# Nanobody swaps against SecB

The target is preprotein translocase subunit SecB.

Target sequence: MDFDKDKYKKLIKDVKIMNILLKELKIDDVKLPNKDNEDVQVELTYKCENFNSVNDIIEFYPLFNISVLKNKDVFVNIEFTLRAIYEIEDLKSYDQVYIAEFIDRNIPVNVWPYAREIISSLTTRIGYPALVIDPFKRS

Starting nanobody, numbered sequentially along the chain: QVQLVESGGGLVQPGGRLRLSCAASGFTGTVKYMQWYRQSPGTERELVAAILTVGGITDYGDSVKGRFTISRDNAKTTVYLEMNSLKPEDTATYYCSAVKYGEYYWGRGTQVTVSS

Structure prediction before any mutation:
Amino acid sequence: MDFDKDKYKKLIKDVKIMNILLKELKIDDVKLPNKDNEDVQVELTYKCENFNSVNDIIEFYPLFNISVLKNKDVFVNIEFTLRAIYEIEDLKSYDQVYIAEFIDRNIPVNVWPYAREIISSLTTRIGYPALVIDPFKRS
Amino acid sequence: QVQLVESGGGLVQPGGRLRLSCAASGFTGTVKYMQWYRQSPGTERELVAAILTVGGITDYGDSVKGRFTISRDNAKTTVYLEMNSLKPEDTATYYCSAVKYGEYYWGRGTQVTVSS
């Protein structure tokens, strides 16, 4: 059972993004930013560990968690899940390895702009400078 | 560095059982597609079982369906192969495999021998 790069290219040619929606959002431990010039640390985690499909429609649920910390003290934690909805023509014709590759290779690239906007908007709304996350990096 | 380490092979009598393990390490992020292949001398590798860890979807080779079960431990990125009702025909080197970014990664294999 070999990974067929041409089959994967066909999947990518046949995929449509139907929508990328906010599914769930939690903001915890909000503390006002200190007025002093201080070093804070930002920790971002991302994972996509579930999907549901019906016919040619497949939905993924990318999860983002962002914490702003100072001296191990959490100043804000933002956690949200997106609902990424795709149509993939002839979805049942693809072995599961191609879905695994799609989750790893394509979903983060597609959803990162939405996550960036959400994080920037929310941090500003709670009184912090807009936080702009880095591009998605595979390595 | 990426590493797949198989364990649990050995000698067993026909009708016996074994459990193989494959520990994945060194990957950036979770490994979402893992497989077991086997190979006897003079033959090509054949698929034994595969799992898409997202959603727990499994697939099996025809010769082992109903006797073997693939599973995983999400916390440790370890994949298992439960082998029941073993037959002499199951004698082979068993290889763990993972796919990440279109690249196949292989362990060095573990020997299973079914003999009286």

All structures and binding effects here are computed, and only experiments could confirm them.

## Step 1: Y33R + Y101P

Predicted affinity falls sharply. In the starting design, CDR1's Y33 rests on target Q96 and V97, while CDR3's Y101 lies against target D104, R105 and R138 and hydrogen-bonds through its backbone to target E101. The variant has no reliable placement. Both rings are gone and proline constrains the backbone, so either swap could be responsible.

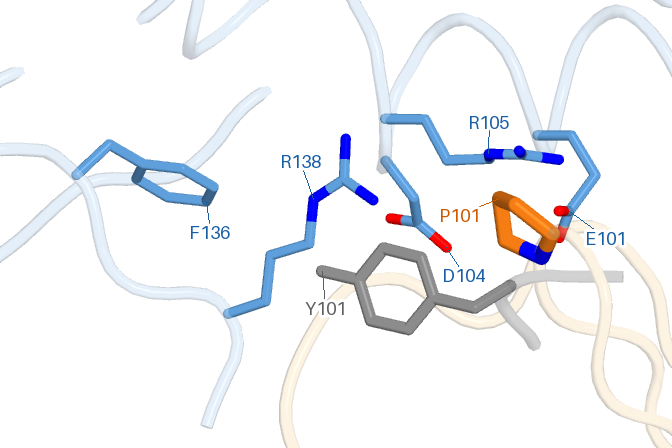
Y101P overlaid on the earlier pose near target E101, D104, R105 and R138, with the old side chain gray, the new one orange and target residues blue. Only one of the repeated predictions is pictured each time, with dashes for its possible hydrogen bonds; the description keeps to bonds found in a majority of the models.

## Step 2: Y33F + L52R

Again predicted affinity drops steeply, and the binding geometry is uncertain. Y33F removes only a hydroxyl. L52R puts a charge where CDR2's leucine sits among target F51, Q96, I99 and A100, a mostly nonpolar patch, making it the likelier cause.

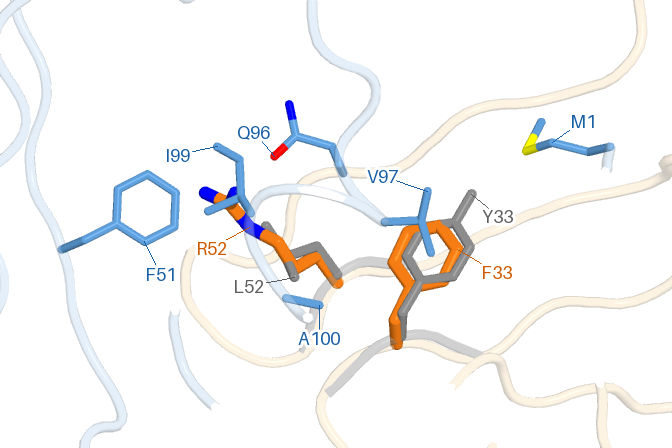
Y33F and L52R overlaid on the earlier pose near target F51, Q96, V97, I99 and A100.

## Step 3: L52F + I57L

Predicted affinity is lower, with no dependable pose. Both CDR2 swaps stay hydrophobic, so shape may be the issue: a rigid ring could crowd the patch around target F51, or leucine could fit differently against target Q96, which I57 touches.

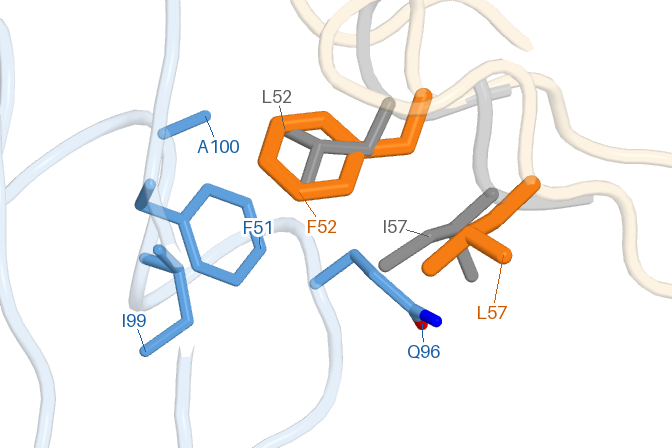
L52F and I57L with target F51, Q96, I99 and A100.

## Step 4: I57K + G102Y

This pair brings a large fall in predicted affinity and no settled pose. CDR3's G102 hydrogen-bonds through its backbone to target E101, a close approach that tyrosine might obstruct. The new charge beside target Q96 could also contribute.

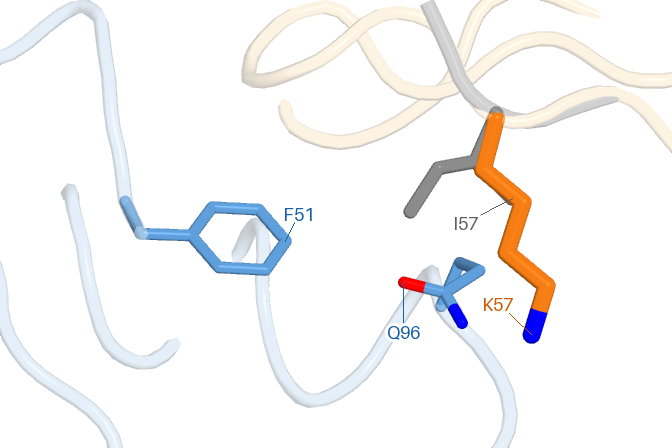
I57K overlaid on the earlier pose near target F51 and Q96.

## Step 5: G55T + Y101T

Predicted affinity is much lower, and the variant cannot be placed with confidence. CDR2's G55 only grazes target E49, whereas binder Y101 covers a broad surface. Threonine may be too small to replace that ring, or too bulky to replace the glycine.

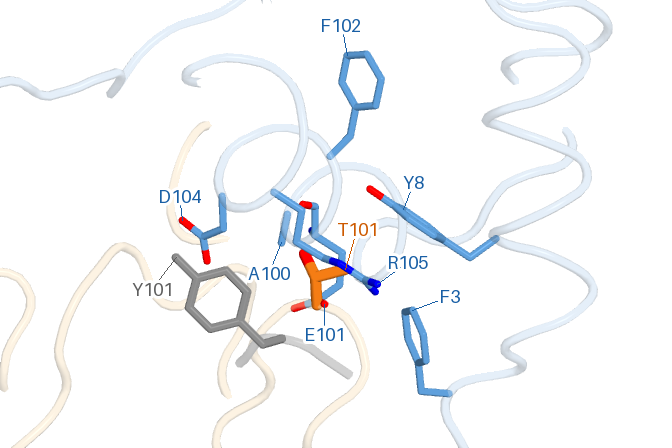
Y101T overlaid on the earlier pose near target E101, D104 and R105.

## Step 6: T28S + K32L

Predicted affinity rises, and this variant becomes the current lead. In CDR1, T28 only brushes target R138, while S28 touches target S139 and hydrogen-bonds to its backbone. L32 gives up lysine's salt bridge with target D104 but still contacts I103 and D104, and adds A100. Nonpolar packing on this helix may repay the lost charge pair.

Elsewhere, binder K76 gains a salt bridge with target E49, and binder Y101 a backbone hydrogen bond to target R105. Neither swap can be credited alone.

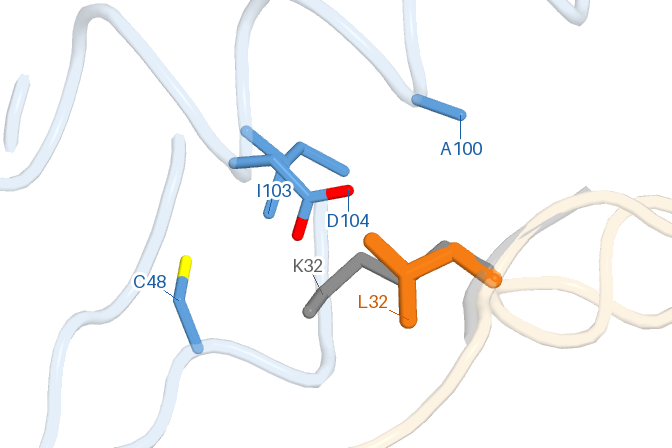
K32L with target A100, I103 and D104.

## Step 7: Q35I + L52H

Against the new lead, predicted affinity falls a long way, leaving no trustworthy pose. CDR1's Q35 has no stable target contact to lose, though it could support the nanobody's structure. L52H sets a polar ring against target F51, Q96 and A100, plausibly a poor substitute for leucine.

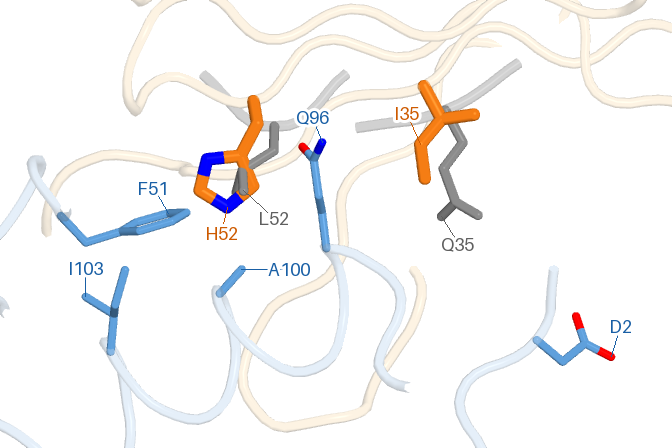
Q35I and L52H with target D2, F51, Q96 and A100.

## Step 8: L52M + G55S

Predicted affinity is higher, and both swaps join the current lead. M52 keeps leucine's contacts with target F51, Q96 and A100 and reaches I99, which the previous lead no longer touches. Its flexible, unbranched chain may fit where rings and arginine do not. S55 meets target F51, whereas the glycine makes no lasting contact.

Binder T30 also gains a hydrogen bond to target E49, and binder V99 reaches target F3. Binder V54 leaves target N50 and I103, and the K76 salt bridge disappears, so the gain belongs to the rearrangement as a whole.

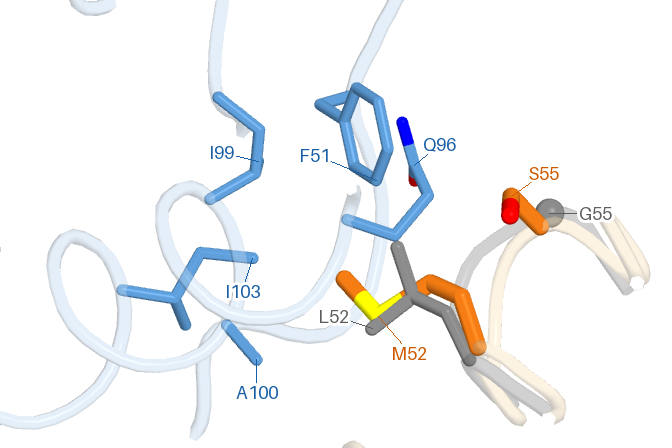
L52M and G55S with target F51, Q96, I99 and A100.

## Step 9: G102I + Y104M

A steep drop in predicted affinity follows, with no convincing pose. In the lead, CDR3's Y104 lies on target F3 and hydrogen-bonds to its backbone, a bond methionine is poorly equipped to make. Isoleucine at binder position 102 may also hinder the backbone's approach to target E101.

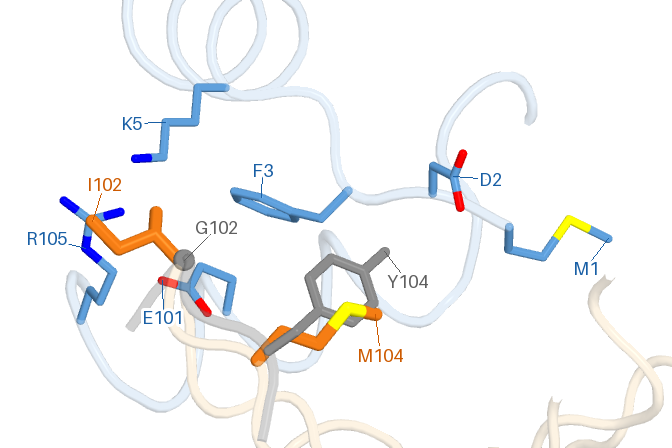
G102I and Y104M overlaid on the earlier pose near target F3 and E101.

## Step 10: Y101F + Y104I

Predicted affinity is about unchanged, and the lead stays. Binder F101 keeps the tyrosine's contacts with target E101, D104, R105 and R138, suggesting the hydroxyl is dispensable. Binder I104 loses target F3 and only skims D2.

In the framework, Y37 shifts its hydrogen bond from target D2 to the M1 backbone, while L47 and D59 leave M1. Tolerating the loss of binder Y104 points toward G102I as the trouble in step 9.

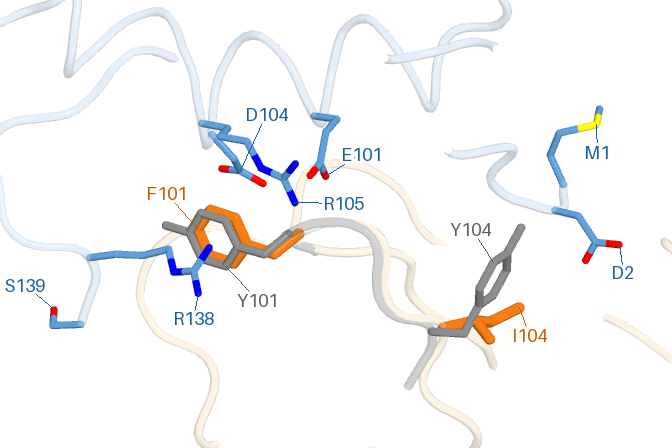
Y101F and Y104I with target D2, E101, D104, R105 and R138.

## Step 11: I57N + Y104P

Here too predicted affinity holds level, and neither swap is kept. Binder N57 touches target Q96 as isoleucine does, while binder P104 has no persistent contact. Binder Q35 and Y37 gain hydrogen bonds to the target M1 backbone as L47 and D59 lose that residue. The target's N-terminus seems able to settle in several ways, perhaps offsetting the lost tyrosine.

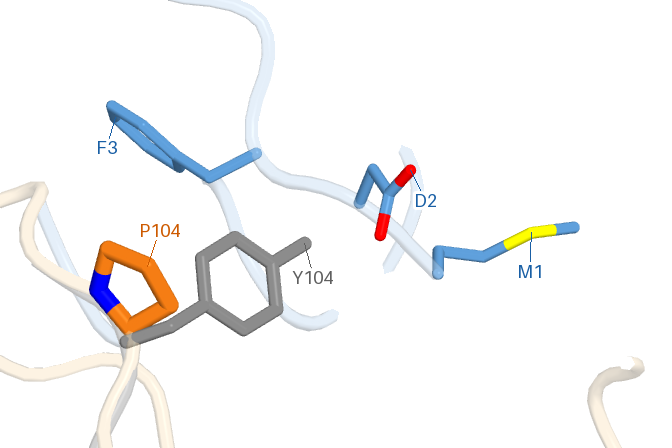
Y104P with target M1, D2 and F3.

## Step 12: V54I + V99F

Predicted affinity rises sharply, making this the current lead. In CDR2, I54 keeps valine's contact with target E49 and adds F51. In CDR3, F99 keeps target F3 and V97 and adds E101. Both larger hydrophobic side chains plausibly fill spare room, though their shares cannot be separated.

Binder Y101 regains its backbone hydrogen bond to target R105. The contact of binder D59 with target M1 is lost, as is a salt bridge between binder E103 and target K5.

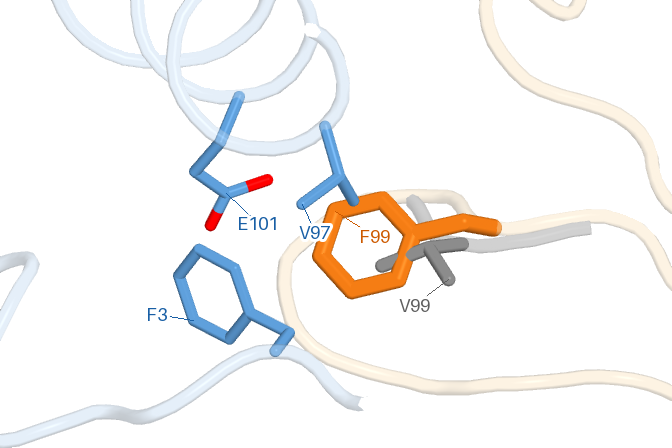
V99F with target F3, V97 and E101.

## Step 13: I57S + Y101D

Predicted affinity falls. Binder S57 still touches target Q96, but binder D101 loses the tyrosine's packing and its backbone hydrogen bonds to target E101 and R105. It also brings a negative charge near target D104, so repulsion and lost packing are the likely causes. Binder S28 loses its bond to target S139 as well.

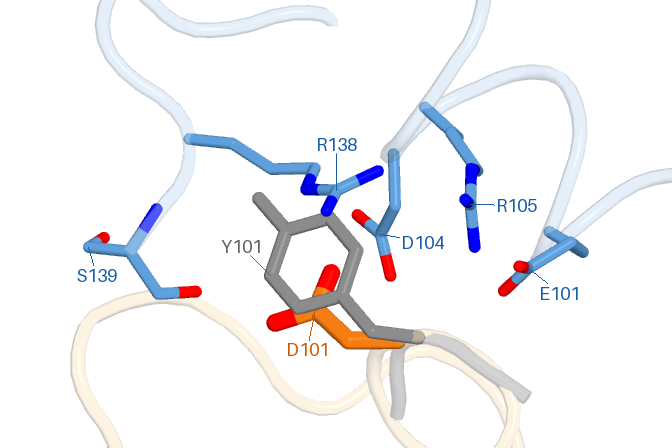
Y101D with target E101, D104, R105 and R138.

## Step 14: S55Y + F99L

With these swaps predicted affinity is far lower, and the pose is unresolved. Tyrosine may be too large for the serine's place against target F51. Leucine may cover target F3, V97 and E101 less well than phenylalanine, although earlier leads hold a pose with the still smaller valine.

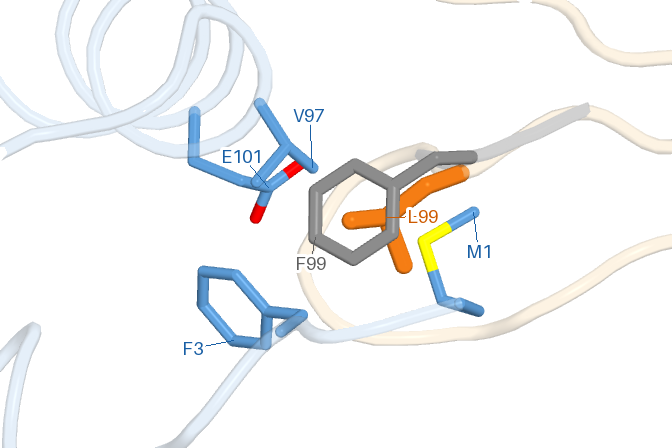
F99L with target F3, V97 and E101.

## Step 15: M52Y + K100Y

Predicted affinity falls heavily, and no reliable pose emerges. M52Y again puts a ring into the patch at target F51, Q96, I99 and A100. K100Y removes CDR3's salt bridge with target D104. Either change could account for the loss.

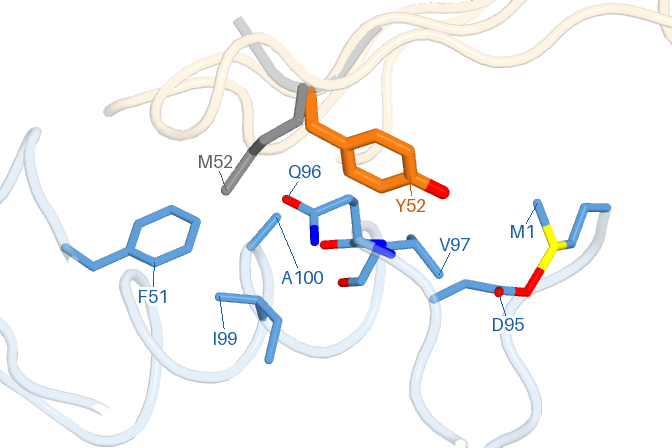
M52Y overlaid on the earlier pose near target F51, Q96, I99 and A100.

## Step 16: T30A + G102V

The result is much lower predicted affinity and an uncertain placement. Alanine cannot make the side-chain hydrogen bond available to CDR1's T30 at target E49. Valine, like the other replacements for binder G102, may crowd the loop beside target E101.

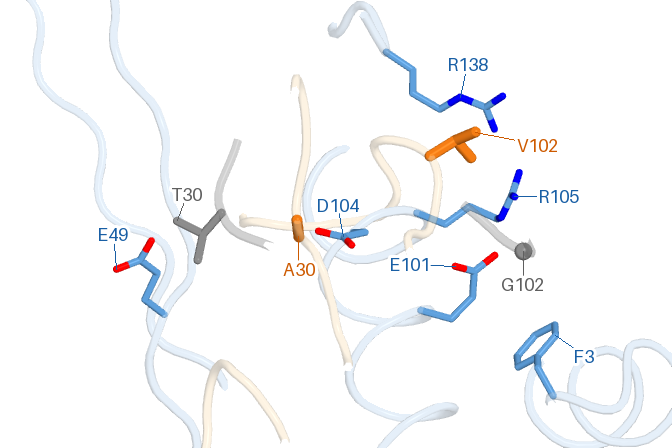
T30A and G102V overlaid on the earlier pose near target E49 and E101.

## Step 17: Y101L + G102H

Predicted affinity drops markedly, again without a credible pose. Both swaps alter the CDR3 segment whose backbone bonds to target E101 and R105. Leucine lacks the flat ring that lies against target D104, R105 and R138, and histidine adds bulk where glycine has none.

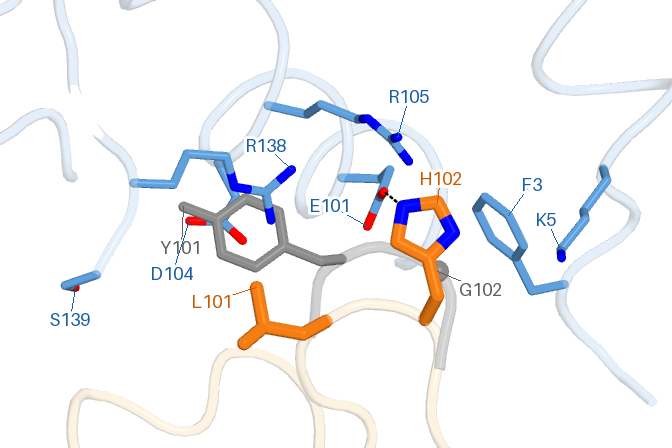
Y101L and G102H with target E101, D104, R105 and R138.

## Step 18: T30V + I57L

Predicted affinity barely moves, so the lead stands. Binder V30 loses the hydrogen bond to target E49 and hardly touches it, binder L57 keeps target Q96, and binder S28 loses its bond to target S139. These hydrogen bonds appear dispensable. That points toward G102V in step 16, just as the tolerated I57L points toward L52F in step 3.

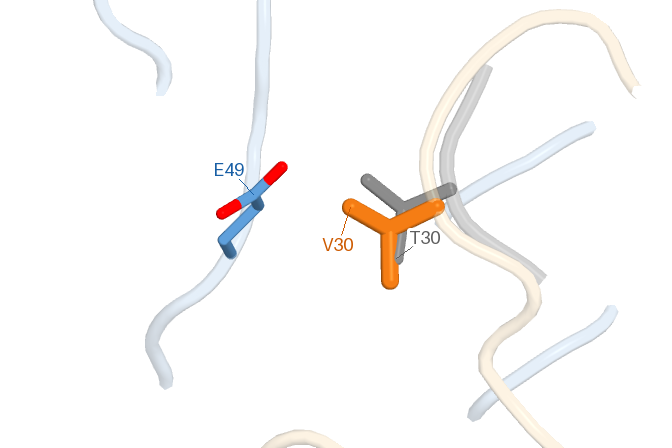
T30V with target E49.

## The resulting design

The best design overall comes from step 12 and carries T28S + K32L + L52M + V54I + G55S + V99F. Its predicted affinity is far higher than the starting design's, and its interface is modelled with confidence.

Final sequence: QVQLVESGGGLVQPGGRLRLSCAASGFSGTVLYMQWYRQSPGTERELVAAIMTISGITDYGDSVKGRFTISRDNAKTTVYLEMNSLKPEDTATYYCSAFKYGEYYWGRGTQVTVSS

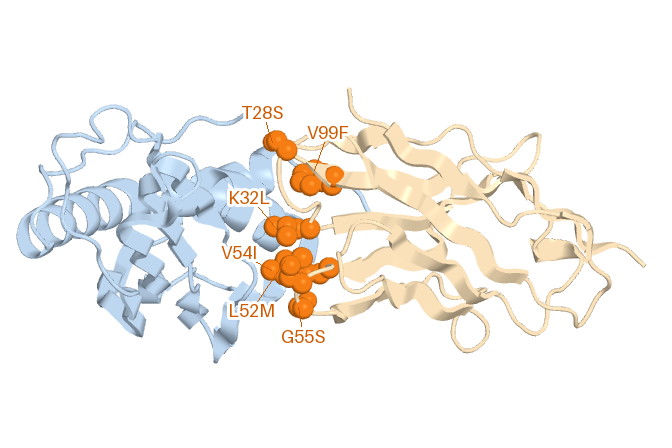
The final complex, with the target pale blue, the binder pale orange and side chains that differ from the start as orange spheres.

## What SecB wants from a binder

The predictions favor nonpolar packing along the target helix spanning Q96 to R105 and on nearby F51 and F3. Binder L32 covers target A100 and I103, Y33 covers Q96 and V97, and F99 reaches F3, V97 and E101. Binder position 52 suits methionine or leucine, with I54 and a small S55 beside it on target F51.

In CDR3, they favor tyrosine or phenylalanine at binder position 101 and glycine at 102, whose backbones bond to target E101. Binder K100 pairs with target D104, although its importance is never isolated. Binder positions 30, 57 and 104 appear more forgiving.

The predictions disfavor rings or arginine at binder position 52, nonaromatic residues at 101 (including a negative charge near target D104), larger residues at 102, and possibly bulk at 55. Every step pairs two swaps, so these preferences remain inferences.